# Substitutions in a helical minibinder against a DUF2442 domain-containing protein

The surface covered by this 83-residue minibinder ran across several strands of the target, from a loop bearing a phenylalanine and basic side chains to neighbouring helices and loops of mixed charge. The target was a DUF2442 domain-containing protein from the FCB group of bacteria. All structures and effects on binding described here were predicted computationally, and none was measured in a laboratory.

Target sequence: MASKSPASVVNVETDETHLTVFLKDGRRISVPLEWYPRLYYGTVKERTDWRPFGFKNRAIAWDSLDEHISVEGLLDGRPSSESPQSIQRWLLSRGQKHENGLTV

Starting binder: MKISKEEFKKIIRENMEEQSEYLDKLPLSEIQERLLDKLEDEMINFFDGFLKQPELTENQIEFILKMLNRFMKRAMSIANMNQ

Each candidate was made from, and compared with, the parent sequence, meaning the best design up to that point. Substitutions always refer to the binder and were carried forward only when the candidate outperformed its parent.

## I44S

I44S was predicted to be deleterious. Ile44, on the binder's second helix, had rested against target His68 and Ser70, and with serine the complex could not be modelled reliably. A small polar side chain probably covered this strand surface too poorly.

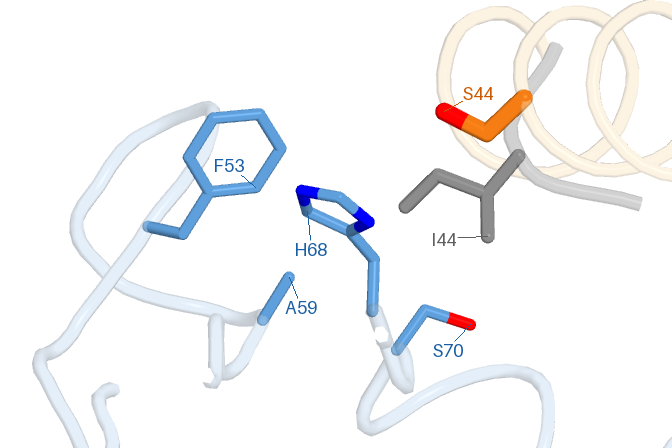
I44S near target Phe53, His68 and Ser70, with the old side chain in gray, the new one in orange and target residues in blue. Throughout, dashed lines are the polar contacts of just the one model drawn; the description keeps to bonds found in a majority of the models.

## E17M

The E17M candidate underperformed in silico. Glu17, on the binder's first helix, had paired with target Arg51 while lying against target Phe53. Methionine gave no dependable binding arrangement, suggesting that a nonpolar chain could not make up for the missing carboxylate.

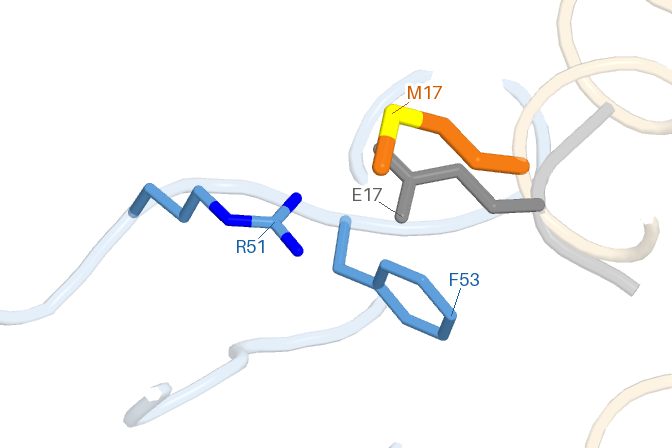
E17M beside target Arg51 and Phe53.

## D48N

D48N was predicted to be neutral and was not kept. Asp48, on binder helix 2, had sat near the similarly charged target Glu67. Asparagine removed that charge and hydrogen-bonded to the backbone of target His68, while binder Asn45 gained hydrogen bonds with target Arg78 and Ser81. These seemingly helpful changes brought no net gain.

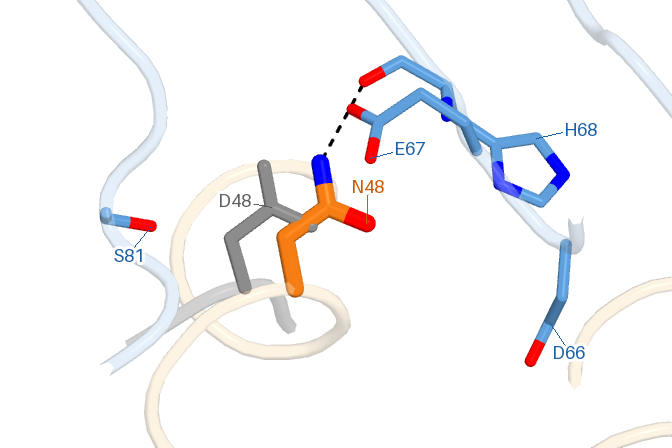
D48N with target Asp66, Glu67, His68 and Ser81.

## G49S

G49S also came out neutral in silico. Glycine and serine at this helix 2 position both merely grazed target Ser81, so the added hydroxyl apparently had little to work with.

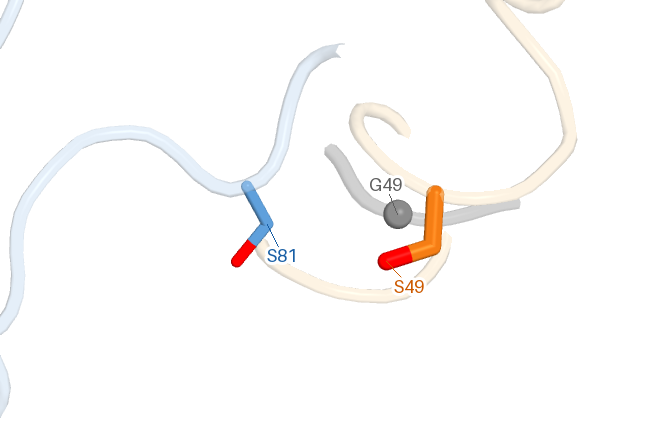
G49S next to target Ser81.

## E40R

With E40R, the binder underperformed the parent sequence in silico. Its helix 2 residue Glu40 had fitted against target Gly54 and Phe55, hydrogen-bonding to the latter's backbone. The arginine candidate could not be placed with confidence, plausibly because that side chain cannot accept a hydrogen bond as glutamate does and brings positive charge to a basic loop.

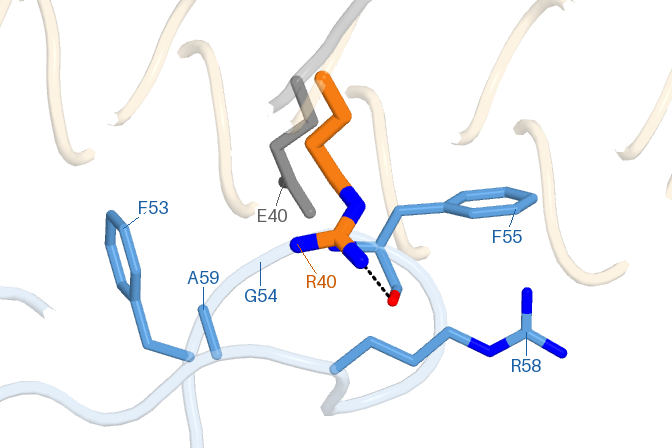
E40R among target Phe53, Gly54, Phe55 and Arg58.

## D48Y

The prediction for D48Y was deleterious. Like asparagine, tyrosine removed the negative charge near target Glu67, but this time no trustworthy complex emerged. Since the small amide had been tolerated, the bulk of the ring was the likelier problem.

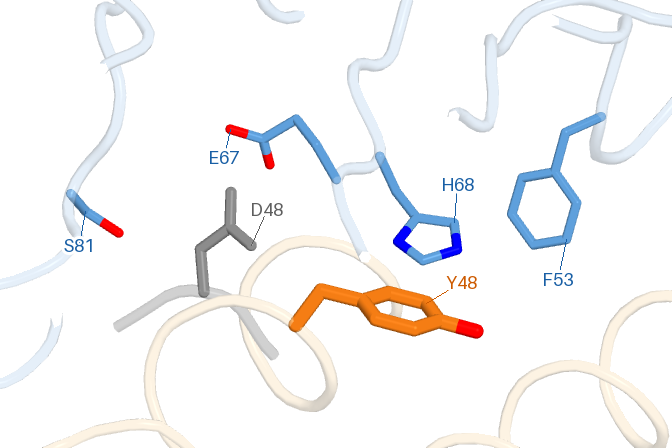
D48Y with target Phe53, Glu67, His68 and Ser81.

## L23K

L23K underperformed in silico. Leu23, on binder helix 1, had been one of several side chains around target Phe55, and lysine left the binder's placement uncertain. A charged residue was presumably a poor neighbour for the aromatic ring.

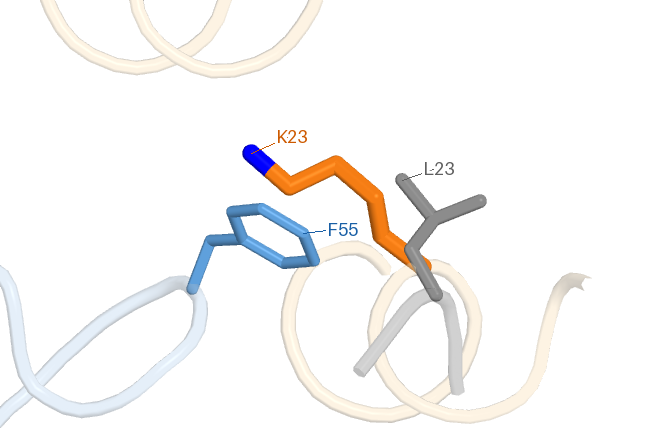
L23K beside target Phe55.

## D24N and K52R

Together, D24N and K52R were predicted to be beneficial, and both entered the parent sequence. On binder helix 1, Asn24 preserved the aspartate's contacts with target Lys56, including a backbone hydrogen bond. On helix 2, Arg52 kept the lysine's salt bridge to target Glu67 and added bridges to target Asp66 and Glu82. Arginine's broad guanidinium group may have suited this acidic cluster, although neither substitution was tested alone.

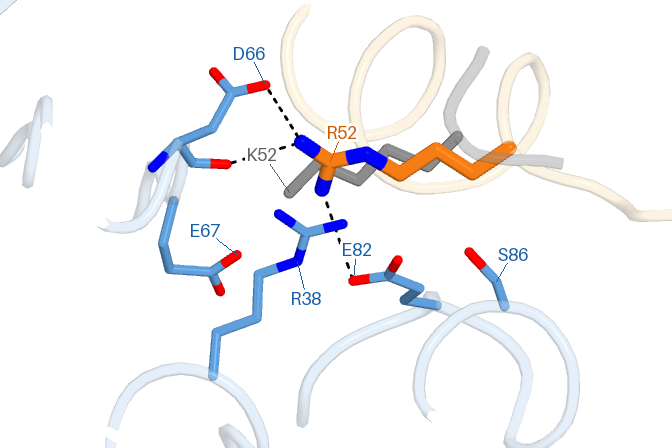
K52R among target Arg38, Asp66, Glu67, Glu82 and Ser86.

## K38R

K38R underperformed the new parent sequence in silico. Lys38, on binder helix 2, had hardly reached target Glu72, whereas arginine formed salt bridges with target Glu72 and Asp76. However, it also approached the positive target Arg78, and binder Asp48 lost its hydrogen bonds to target His68. Those costs may have outweighed the new pairings.

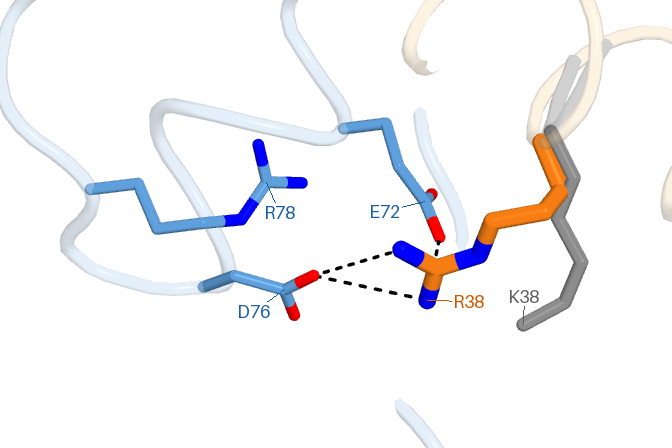
K38R with target Glu72, Asp76 and Arg78.

## R13H

R13H was predicted to be neutral and was not carried forward. Arg13, on binder helix 1, had paired with target Asp66 and leaned on target His68, while histidine made no consistent contact. Those interactions therefore appeared dispensable.

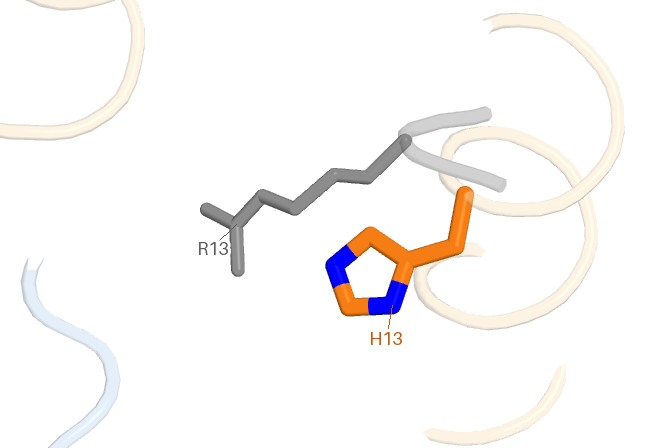
R13H, with the old binder laid onto the new pose and no target residue near enough to draw.

## R13I and E33D

The combination of R13I and E33D was predicted to be deleterious. Binder Ile13 touched target Phe53 and His68 but gave up the bridge to target Asp66. Asp33, on binder helix 2, retained glutamate's contacts with target Phe55, Lys56 and Arg58. Elsewhere, binder Ile44 lost contact with target Phe53. The decline could not be assigned to either substitution.

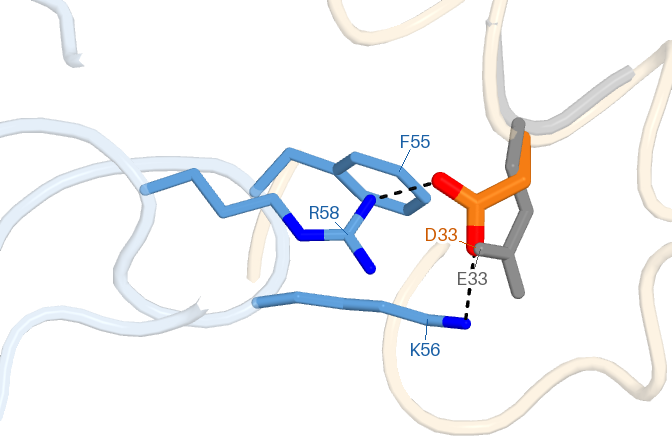
E33D against target Phe55, Lys56 and Arg58.

## N45L

N45L outperformed the parent sequence in silico by a wide margin and was kept. Both asparagine and leucine at this helix 2 position only skimmed target Arg78 and Ser81, so direct contacts did not explain the gain. Leucine's greater preference for helices may have steadied the binder. Among other shifts, binder Met16 came to rest on target Phe53.

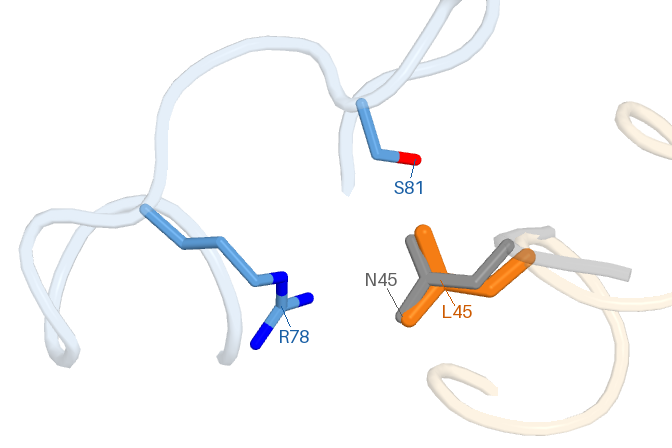
N45L near target Arg78 and Ser81.

## K9Q and L36A

The candidate carrying K9Q and L36A underperformed in silico. On binder helix 1, Gln9 lost the lysine's salt bridge to target Asp66. On helix 2, Ala36 still touched target Phe55, but alanine offers less nonpolar surface than leucine. Either change could have been responsible.

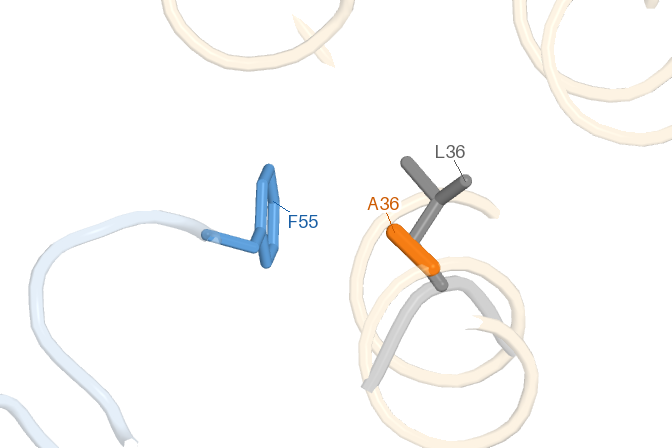
L36A beside target Phe55.

## L23Q and E40K

L23Q with E40K was predicted to be strongly deleterious. Binder Leu23 and Glu40 had both engaged target Phe55, and without them no convincing complex was found. This agreed with the earlier substitutions at these positions, though the share owed to each remained unknown.

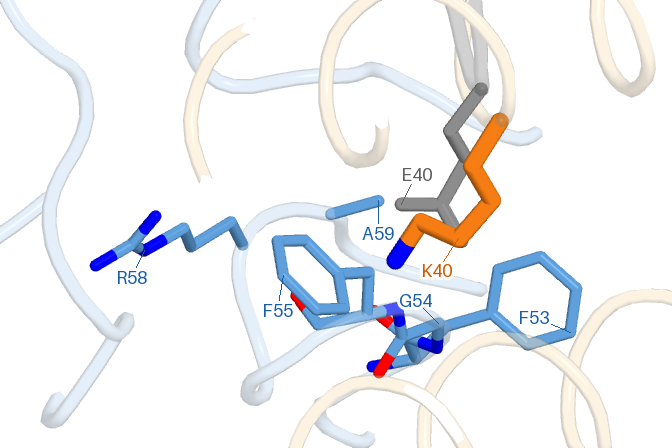
E40K laid onto the earlier design's pose, near target Phe53, Gly54, Phe55 and Arg58.

## Q60D

Q60D underperformed severely in silico. Neither residue at this position on binder helix 3 made lasting contact with the target. Distant interactions shifted both ways, including the loss of the bridge from binder Lys9 to target Asp66, but offered no clear explanation. Aspartate may have unsettled the binder's own helix.

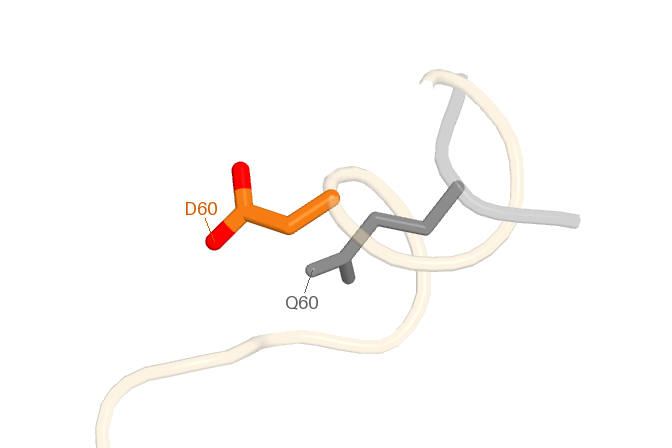
Q60D, with no target residue close enough to be shown.

## E33Q

E33Q was predicted to be beneficial and joined the parent sequence. Binder Glu33 had formed salt bridges with target Lys56 and Arg58. Glutamine stayed against target Phe55 and hydrogen-bonded to target Arg58 instead. A neutral amide of the same length may have been easier to shield from water beside the ring.

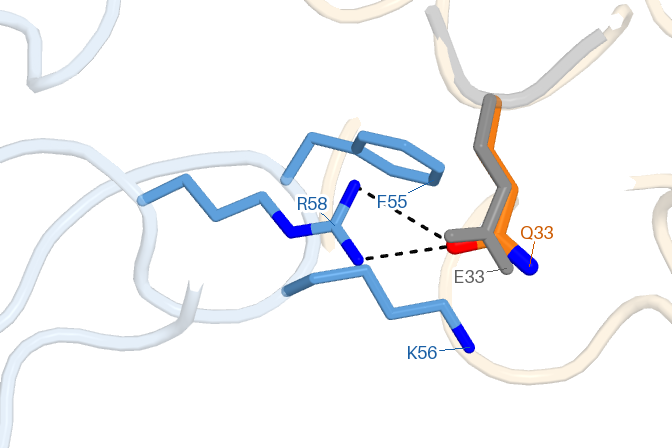
E33Q with target Phe55, Lys56 and Arg58.

## D37L and D48N

Pairing D37L with D48N was strongly deleterious in the predictions. Leu37, on binder helix 2, kept aspartate's contacts with target Pro6, Phe55 and Arg58 but lost the salt bridge to that arginine, and binder Gln33 lost its hydrogen bond to it as well. Binder Asn48 hydrogen-bonded to target Glu67 and the backbone of target His68. The earlier neutrality of D48N cast suspicion on D37L, although that result came from a different parent sequence.

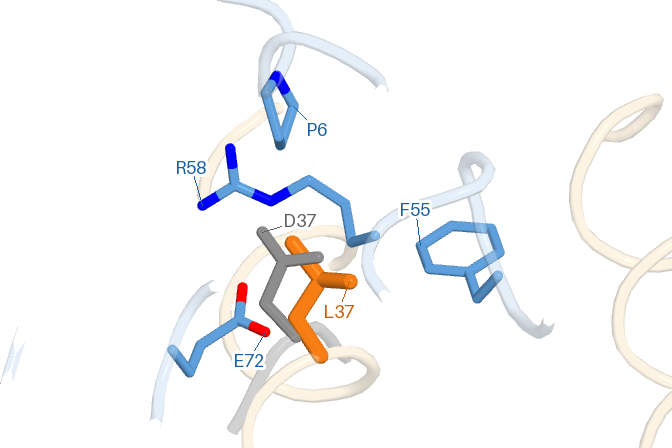
D37L among target Pro6, Phe55, Arg58 and Glu72.

## E17G

E17G greatly underperformed in silico. Glycine removed the side chain that had met target Arg51 and Phe53, and the binding mode became uncertain. As with methionine, the lost salt bridge was a likely cause, perhaps compounded by lost packing and a more flexible helix.

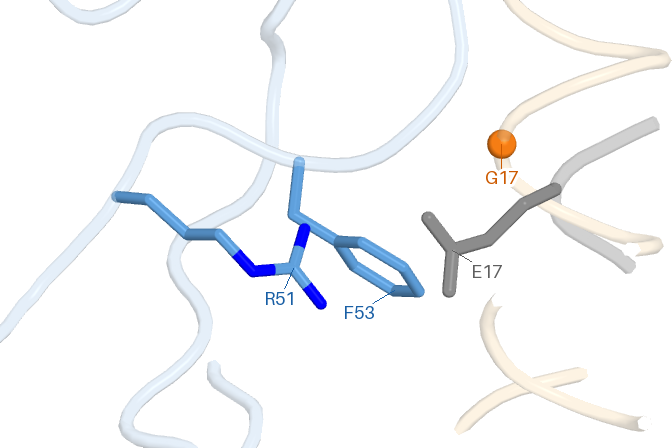
E17G near target Arg51 and Phe53.

## D37L and D41G

D37L combined with D41G was predicted to be highly deleterious. Binder Leu37 again lacked the bridge to target Arg58. A helical turn away, binder Asp41 had hydrogen-bonded to target Ser70 and paired with target Arg78, whereas glycine only brushed the serine. A new bridge from binder Glu42 to target Arg78 evidently did not compensate, and the effects of the two substitutions could not be separated.

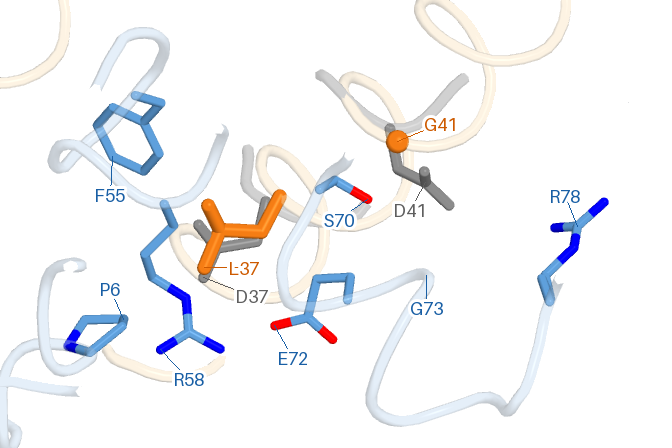
D37L and D41G with target residues including Phe55, Arg58, Ser70, Glu72 and Arg78.

## The resulting design and the target's preferences

The best design carried D24N, E33Q, N45L and K52R. It far outperformed the starting binder in silico, and its interface was predicted with confidence.

Final binder: MKISKEEFKKIIRENMEEQSEYLNKLPLSEIQQRLLDKLEDEMILFFDGFLRQPELTENQIEFILKMLNRFMKRAMSIANMNQ

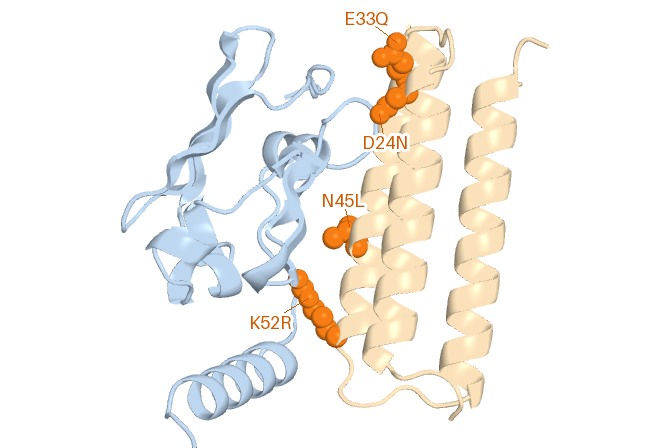
The whole final complex, with the target in pale blue, the binder in pale orange and the side chains changed from the start as orange spheres.

The predictions favored a binder that surrounded target Phe55 with leucines at positions 23, 28 and 36 and a neutral glutamine at 33, while binder Glu40 held the backbone of that loop. On the adjoining strands, they favored a substantial nonpolar side chain at binder position 44, against target Phe53 and His68.

Around this core, the preferred designs matched target arginines with acids: binder Glu17 with target Arg51, binder Asp37 with target Arg58, and binder Asp41 with target Arg78. Only the first pairing was probed by single substitutions. Leucine was strongly favored at binder position 45 despite little direct contact. Arginine at 52, facing target Glu67 and Glu82, was favored in company with binder Asn24. Binder positions 13, 48 and 49 tolerated histidine, asparagine and serine, respectively.

The predictions argued against positive charge at binder positions 23 and 40, arginine at 38, a bulky ring at 48, a small polar residue at 44, aspartate at 60 and removal of the acids facing the target's arginines.